The target was a Perkinsus protein containing a glucosidase II beta subunit N-terminal domain, and the sequence used may cover just one domain. Its site was mostly loops, with an acidic patch beside aromatic and aliphatic side chains.

Target sequence: MAALSSFLFVASFVVPSEGLDTIEGKHKIMGVNPKLHNYYEPVAPPQYGGHQFFQCDPLARSGTELVPYESLNDDFCDCSNGADEPGTAACSHFPGAAFYCENKGSVPKLVWASHVGDGVCDCCDGSDEWQLGGCENFCAAEGSKIRQQREVSLLSTAEKLFHIL

Starting nanobody, numbered sequentially along its chain: QVQLQESGGGLVQPGGSLRLSCAASGSISTFYAMGWYRQAPGKQREQVATIFRNGITLYADSVKGRFTISRDNAKNTVYLQMNSLKPEDTAVYYCNADPRFTLDGKGASWGQGTQVTVSS

Predicted structure:
């Protein structure tokens, strides 16, 4: 048990738990499609002093598993359904566990959770390697290439139609 | 079912220390959350300290800085080190263990409690 690293965790240095909640009430959750962020809203039960928790199944009315909100994407698989680790490989043993790459400027995609943090830049925006870094954002170049190829394909189809006529 | 047995309670003067132990009859590695709760006469049971499998701990505001929860998976035991004890800490202390941490607590196992009395 890394108790000393837990006490000195350098949480103020590496993983600041106080930075998870902003005045805006919204924050980016690595690996999650932005359309699904509402499922990650914390609850703060009074019997635990208002401490914030992540609900492993936010659609359940009661009886759902709770994990401390700072456990979200902390590289420990805590929820029995794996929902607490959308941005790491910690729950990659669950079938279908995936990381959402937003890839602005290109095409969004899902990558297998087992590829997150593996030192390979699978997302063009480098988000799958967010824990250690080292990936540059290639989405603008990738997106331009995709759009150019689509334009070439459409022109070829239009040329074929004109020759028929 | 896992059986939980608390020990280490007793009579202590204000400012003193006690260490409570909660020994489990089986492996505690299967529990996501383990904790200490207390109940004084005429009051509702309240959370004192909780430790999660990933090492995160929560403390009631009234005990922060004075109490420390820890677990030893090899000994299947959870501890509560209580320092700087106050008369307000007088209560029966209960250990619990929960394979899943839920608001309704229905899956938790509970010990029978140990009395802590802080008086001069």
């Amino acid at each position: 048990m890394a108790a000393l690293s837990s006490f000195l965790f350098v949480a103020s240095f590496v993983v600041p738990s106080e930075g998870l909640d902003t005045i805006e009430g919204k924050h980016k959750i690595m690996g999650v499609n932005p359309k699904l962020h509402n499922y990650y809203e914390p609850v703060a039960p009074p019997q635990y002093g208002g401490h914030q928790f992540f609900q492993c199944d936010p659609l359940a009315r009661s009886g759902t598993e709770l994990v401390p909100y700072e456990s979200l994407n902390d590289d420990f698989c805590d929820c029995s359904n794996g929902a607490d680790e959308p941005g790491t490989a910690a729950c990659s043993h669950f079938p279908g566990a995936a990381f959402y790459c937003e890839n602005k400027g290109s095409v969004p995609k899902l990558v297998w959770a087992s590829h997150v943090g593996d030192g390979v830049c699978d997302c063009c925006d480098g988000s799958d390697e967010w824990q250690l870094g080292g990936c540059e954002n290639f989405c603008a170049a990738e997106g331009s290439k995709i759009r150019q190829q689509r334009e070439v394909s459409l022109l070829s189809t239009a040329e074929k139609l004109f020759h028929i006529l | 079912q896992v059986q939980l047995q608390e020990s280490g309670g007793g009579l202590v003067q204000p400012g003193g220390s006690l260490r409570l132990s909660c020994a489990a009859s089986g492996s505690i590695s299967t529990f996501y959350a383990m904790g200490w709760y207390r109940q004084a006469p005429g009051k509702q049971r309240e959370q004192v300290a909780t430790i999660f499998r990933n090492g995160i701990t929560l403390y009631a505001d009234s005990v922060k800085g004075r109490f420390t929860i820890s677990r030893d998976n090899a000994k299947n035991t959870v501890y509560l080190q209580m320092n700087s004890l106050k008369p307000e800490d007088t209560a029966v202390y209960y250990c619990n263990a929960d394979p899943r941490f839920t608001l309704d607590g229905k899956g938790a196992s509970w010990g029978q409690g140990t009395q802590v009395t802080v008086s001069s």

Every structure and outcome here was computed rather than measured, with designs compared by a score for the predicted interface. Each design was made from the best so far, the baseline.

## Design 1

We began in the binder's CDR3, with F101->Q and D104->G. F101 sat against target Y48, F53 and L66, while D104 grazed target G63. The design ranked far worse and could not be placed confidently. Losing a ring from a hydrophobic patch was the likelier cause.

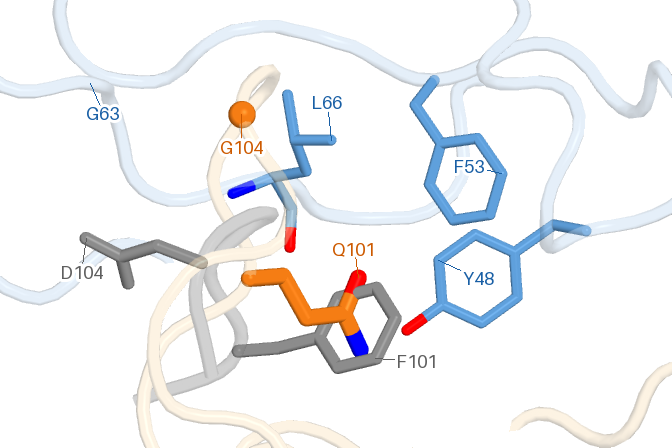
F101->Q and D104->G near target Y48, F53, G63 and L66, with old side chains gray, new ones orange and target residues blue. The close-ups each come from a single predicted structure, whose polar contacts are dashed; the text counts only contacts that most of the models share.

## Design 2

Next came F52->I and F101->W, changing that same ring and another resting on target P68. The pair was far inferior by the score, with no reliable placement. Both replacements were hydrophobic, so shape probably mattered too.

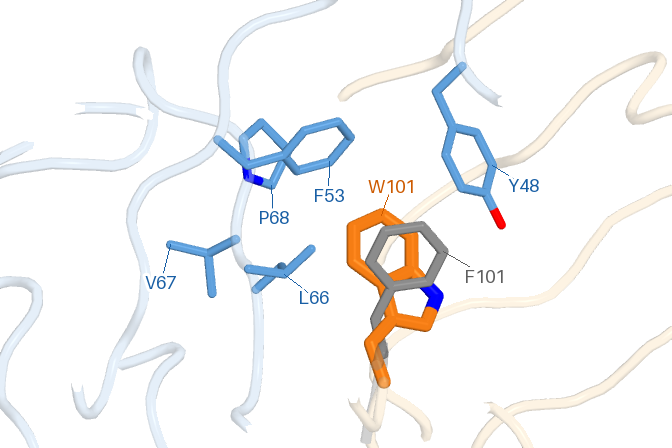
F101->W laid onto the earlier pose, near target Y48, F53 and L66.

## Design 3

In CDR2 we had N54->R and L58->A. N54 hydrogen-bonded to target S71, D74 and D78, and L58 touched target H51 and F53. This ranked better and became the baseline.

R54 formed salt bridges with target D74 and D78 while lying against F76. A58 met target Y48 and H51, and binder Y59 and K64 gained hydrogen bonds to the target's G49 backbone. Charge pairing may have helped, as may a closer approach allowed by alanine.

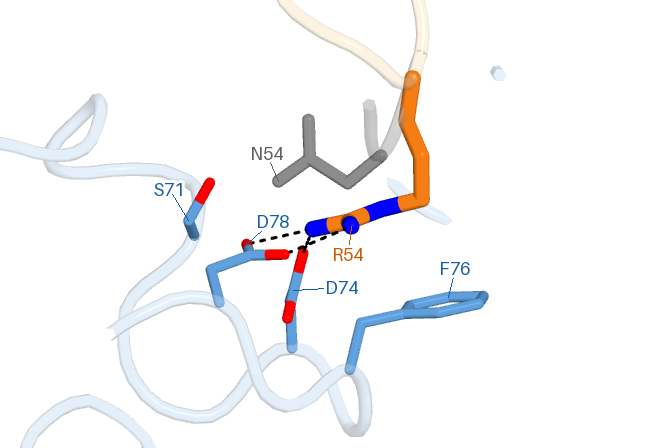
N54->R beside target S71, D74, F76 and D78.

## Design 4

What about T50->M and I56->L? T50 only brushed target Y48, whereas I56 lay against target P68 and E70. The result ranked far worse.

M50 added no contact, and L56 kept only E70. CDR3 gained backbone hydrogen bonds, but binder Y37, Y59 and K64 lost their bonds to target Y48 and G49, suggesting a poorer seat on that loop.

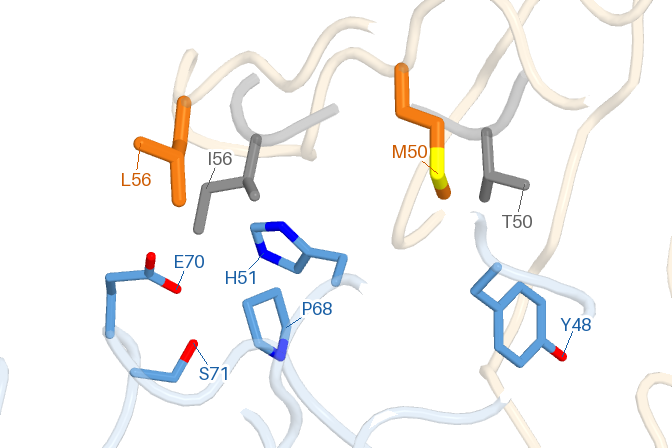
I56->L and T50->M near target Y48, P68 and E70.

## Design 5

Here Y32->F, F52->S and R54->Y came together. Y32, in CDR1, touched target V67, P68 and D78; F52 touched target F53 and P68; R54 bridged the two aspartates. By the score this was far inferior, and its position was uncertain. Removing the charge at 54 or the ring at 52 could explain it.

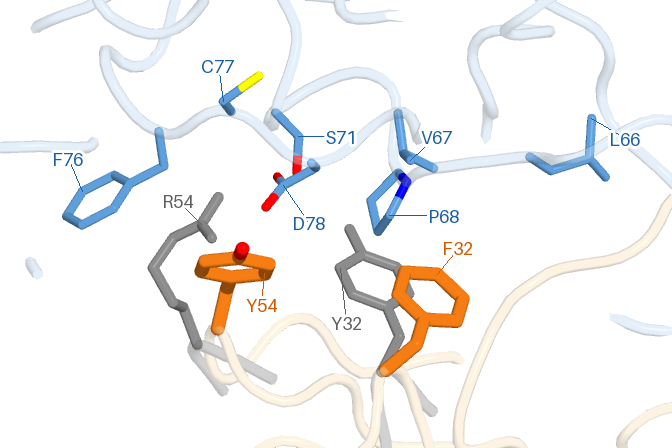
Y32->F and R54->Y laid onto the earlier pose, near target V67, F76 and D78.

## Design 6

I56->R and R100->E altered the contact with target P68 and E70, and an arginine bonded to target E65 and S80. The design ranked far worse, yielding no dependable pose. Target E65 may have repelled the glutamate, or arginine may have fitted poorly against the proline.

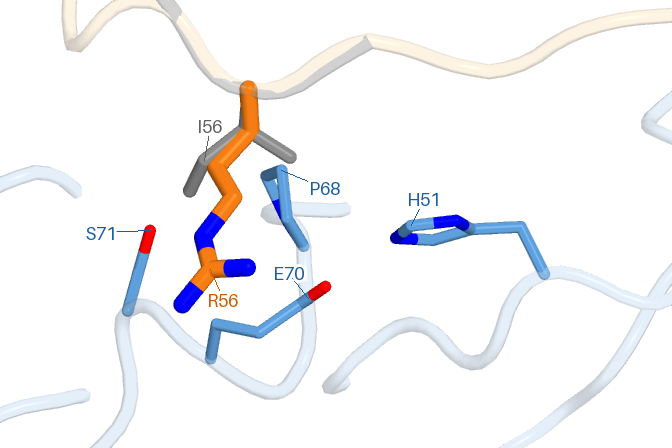
I56->R laid onto the earlier pose, near target P68 and E70.

## Design 7

R54->K, Y59->W and R100->E changed two salt-bridging arginines and a tyrosine whose backbone bonded to target G49. This combination was far inferior by the score, with no trustworthy contacts to inspect. An acid facing target E65 was again a suspect, though never tested alone.

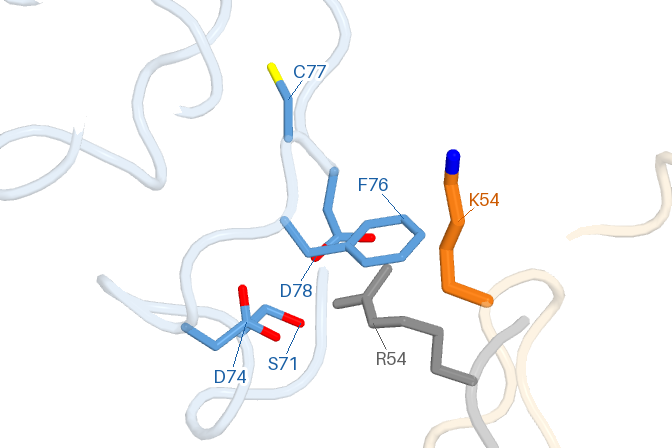
R54->K beside target D74, F76 and D78.

## Design 8

Three CDR2 mutations followed: R54->W, I56->V and A58->Y. On the target, the old residues met the aspartate pair, P68 and E70, and Y48 and H51, respectively. The trio ranked far worse and gave no convincing pose. Lost charge and crowding by larger rings were both plausible causes.

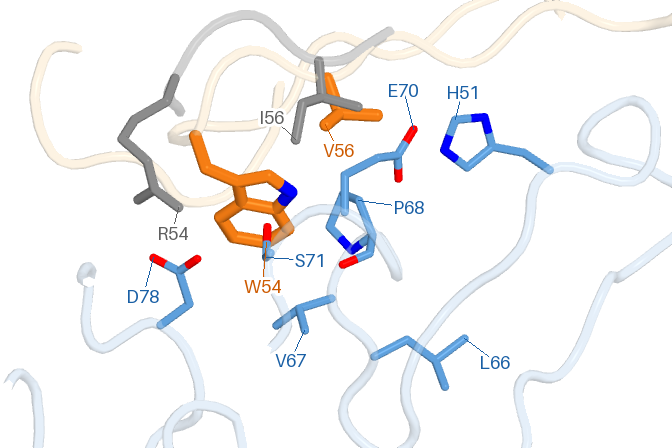
R54->W and I56->V laid onto the earlier pose, near target P68, E70 and D78.

## Design 9

Y32->H and Y59->Q replaced one tyrosine lying on target V67, P68 and D78, and another bonded to target G49. The ranking was about level, so the baseline stayed.

H32 still touched V67 and D78, while Q59 lost the backbone bond. Apparently neither tyrosine was essential, nor was that bond.

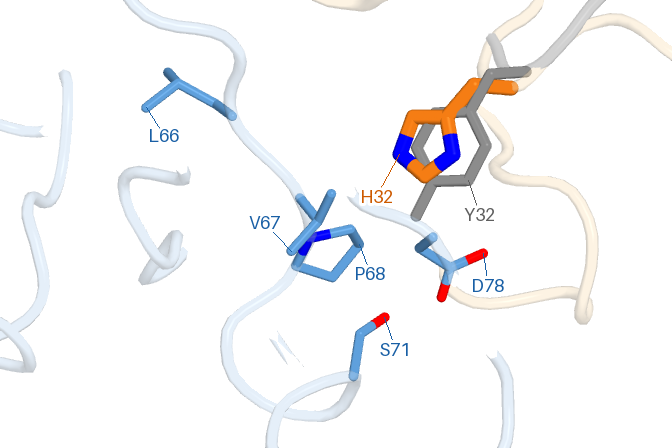
Y32->H near target V67, P68 and D78.

## Design 10

Then came Y32->N, I56->L and L103->P. Y32 and I56 shared target P68, and L103 nestled against target P45, Y48 and L66. The score put this design far below the baseline.

N32 hydrogen-bonded to target E65 and D78, but L56 kept only P68, and P103 only L66. The lost hydrophobic contact may have outweighed the polar gains.

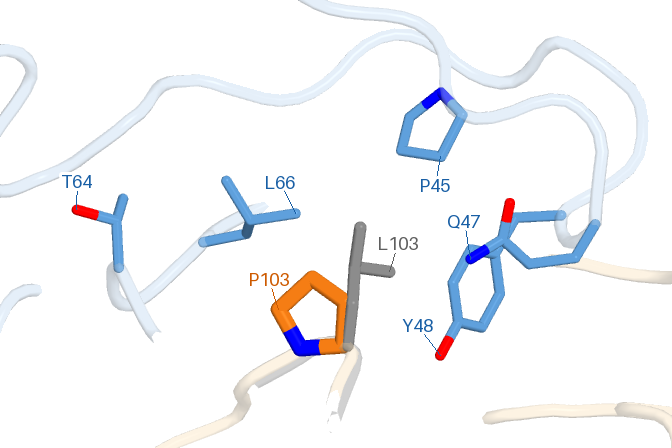
L103->P near target P45, Y48 and L66.

## Design 11

Y32->K arrived with D98->N and K106->A. Only Y32 had steady contacts, with target V67, P68 and D78. This design was superior by the score, and all three mutations entered the baseline.

K32 made a salt bridge with target E65 and hydrogen bonds to S80 and the D78 backbone. A flexible cation reaching into the acidic patch was the likeliest reason, although N98 and A106, still without steady contacts, could have helped indirectly.

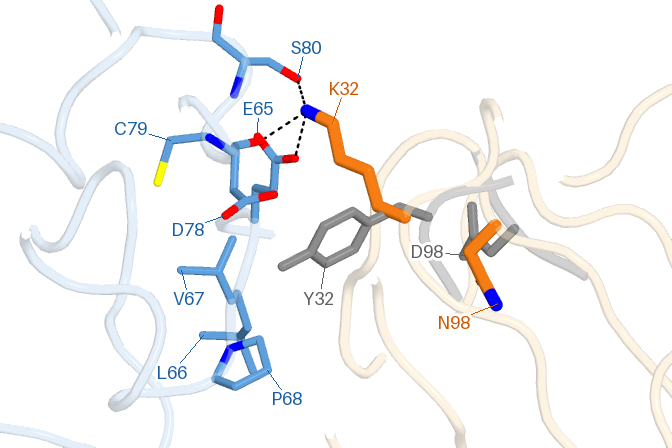
Y32->K and D98->N, with target E65, D78 and S80.

## Design 12

F101->W and L103->F enlarged two CDR3 residues that shared target Y48 and L66. Together they ranked far worse.

W101 kept its backbone bond to target L66, but its ring moved to E65, V67, P68 and D78. Neither new residue lay against Y48, and binder K32 lost all three bonds. The indole may have intruded on the lysine's space.

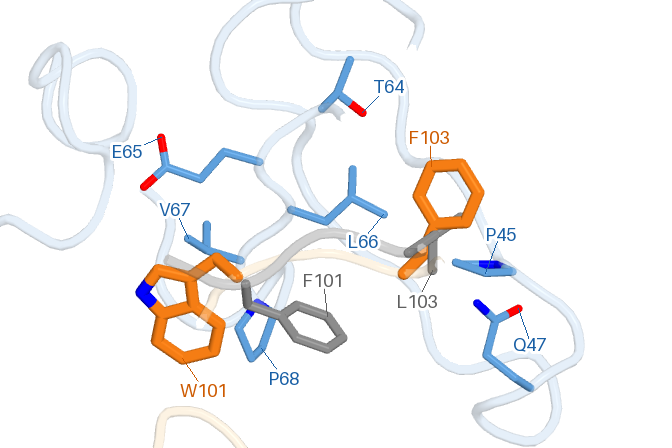
F101->W and L103->F near target P45, E65, L66 and P68.

## Design 13

K32->R, F52->L and I56->T changed the lysine bonded to target E65, D78 and S80, plus both residues covering target P68. The outcome was far inferior by the score.

The binder shifted: R32 merely grazed D78, L52 had no steady partner, and T56 moved to target H51. Binder Y37 and Q47 also left target Y48. Weakening several anchors at once probably let it slide.

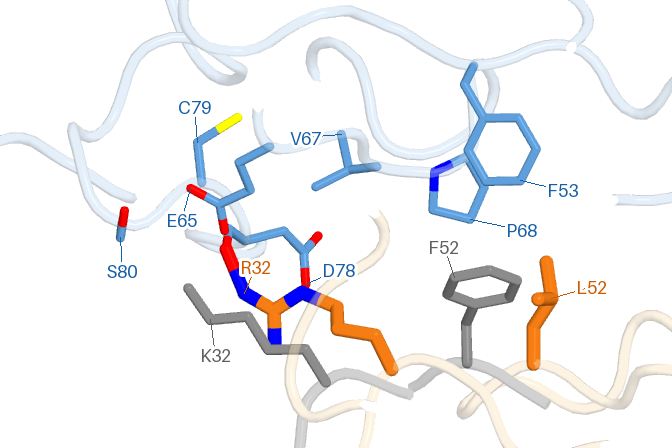
K32->R and F52->L near target F53, E65, P68 and D78.

## Design 14

K32->R then appeared with A58->G, altering the same lysine and removing the methyl beside target Y48 and H51. This ranked far worse.

R32 held target E65 and D78 but not S80. G58 scarcely reached H51, and both bonds to target G49 vanished. The methyl may have helped seat that loop, though arginine could share the blame.

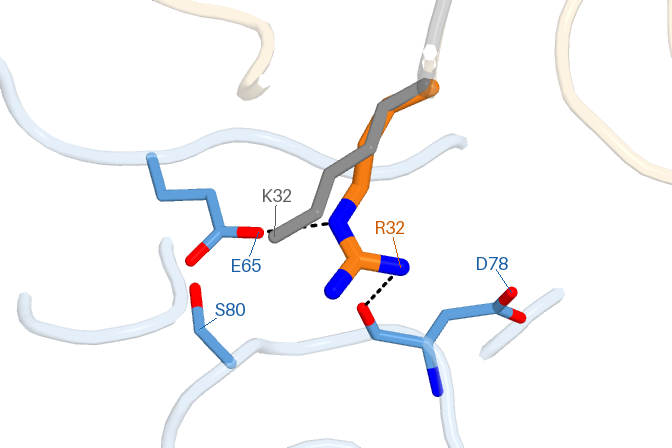
K32->R, with the old binder laid onto the new pose, near target E65, D78 and S80.

## Design 15

In CDR3 we had P99->K, R100->N and G107->D. Only R100 steadily engaged the target, through a salt bridge to E65. The ranking hardly moved, and the baseline was kept.

N100 still touched E65 and hydrogen-bonded to target S80; the other two found no steady partner. The salt bridge therefore seemed replaceable.

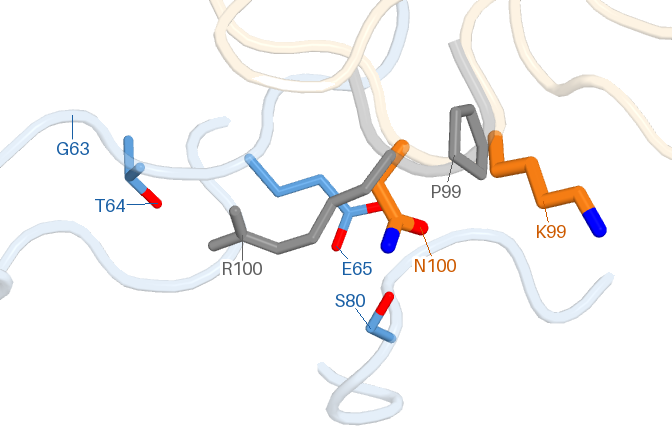
R100->N and P99->K, with target T64, E65 and S80.

## Design 16

R53->F, R54->K and D104->S changed two arginines paired with target D78, R54 also reaching D74, and an aspartate skimming target G63. The design ranked worse and was not kept.

K54 preserved both salt bridges, but the new phenylalanine and serine lacked steady contacts, and binder K32 lost target S80. Losing the charge at 53 was a plausible cause.

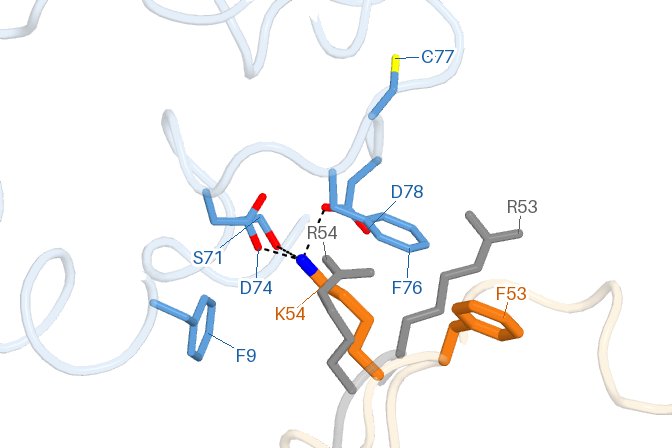
R54->K and R53->F near target D74, F76 and D78.

## What the predictions favored

Design 11 was the overall best. Carrying Y32->K, N54->R, L58->A, D98->N and K106->A, it ranked far better than the start and had a confidently predicted interface.

Final sequence: QVQLQESGGGLVQPGGSLRLSCAASGSISTFKAMGWYRQAPGKQREQVATIFRRGITAYADSVKGRFTISRDNAKNTVYLQMNSLKPEDTAVYYCNANPRFTLDGAGASWGQGTQVTVSS

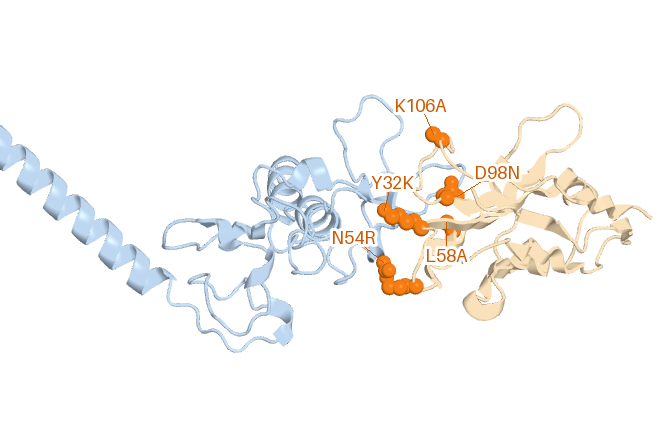
The final complex, with the target pale blue, the binder pale orange and the changed side chains as orange spheres.

Because mutations always came in groups, the lessons for single positions remained inferences. The predictions favored positive binder residues, K32, R53 and R54, facing target E65, D74 and D78. They also favored closely fitted hydrophobic side chains: binder F101 and L103 on target Y48 and L66, and binder F52 and I56 around target P68. A small alanine at binder 58 suited the target's Y48 and G49 loop, which framework Y37, Q47 and K64 also held. Binder positions 59 and 100 tolerated neutral polar residues.

The changes to avoid in the binder, by these predictions, were an acid at 100, aromatics replacing the arginines at 53 and 54, larger or smaller residues at 101 and 103, reshaping 52 or 56, and glycine or a bulky ring at 58.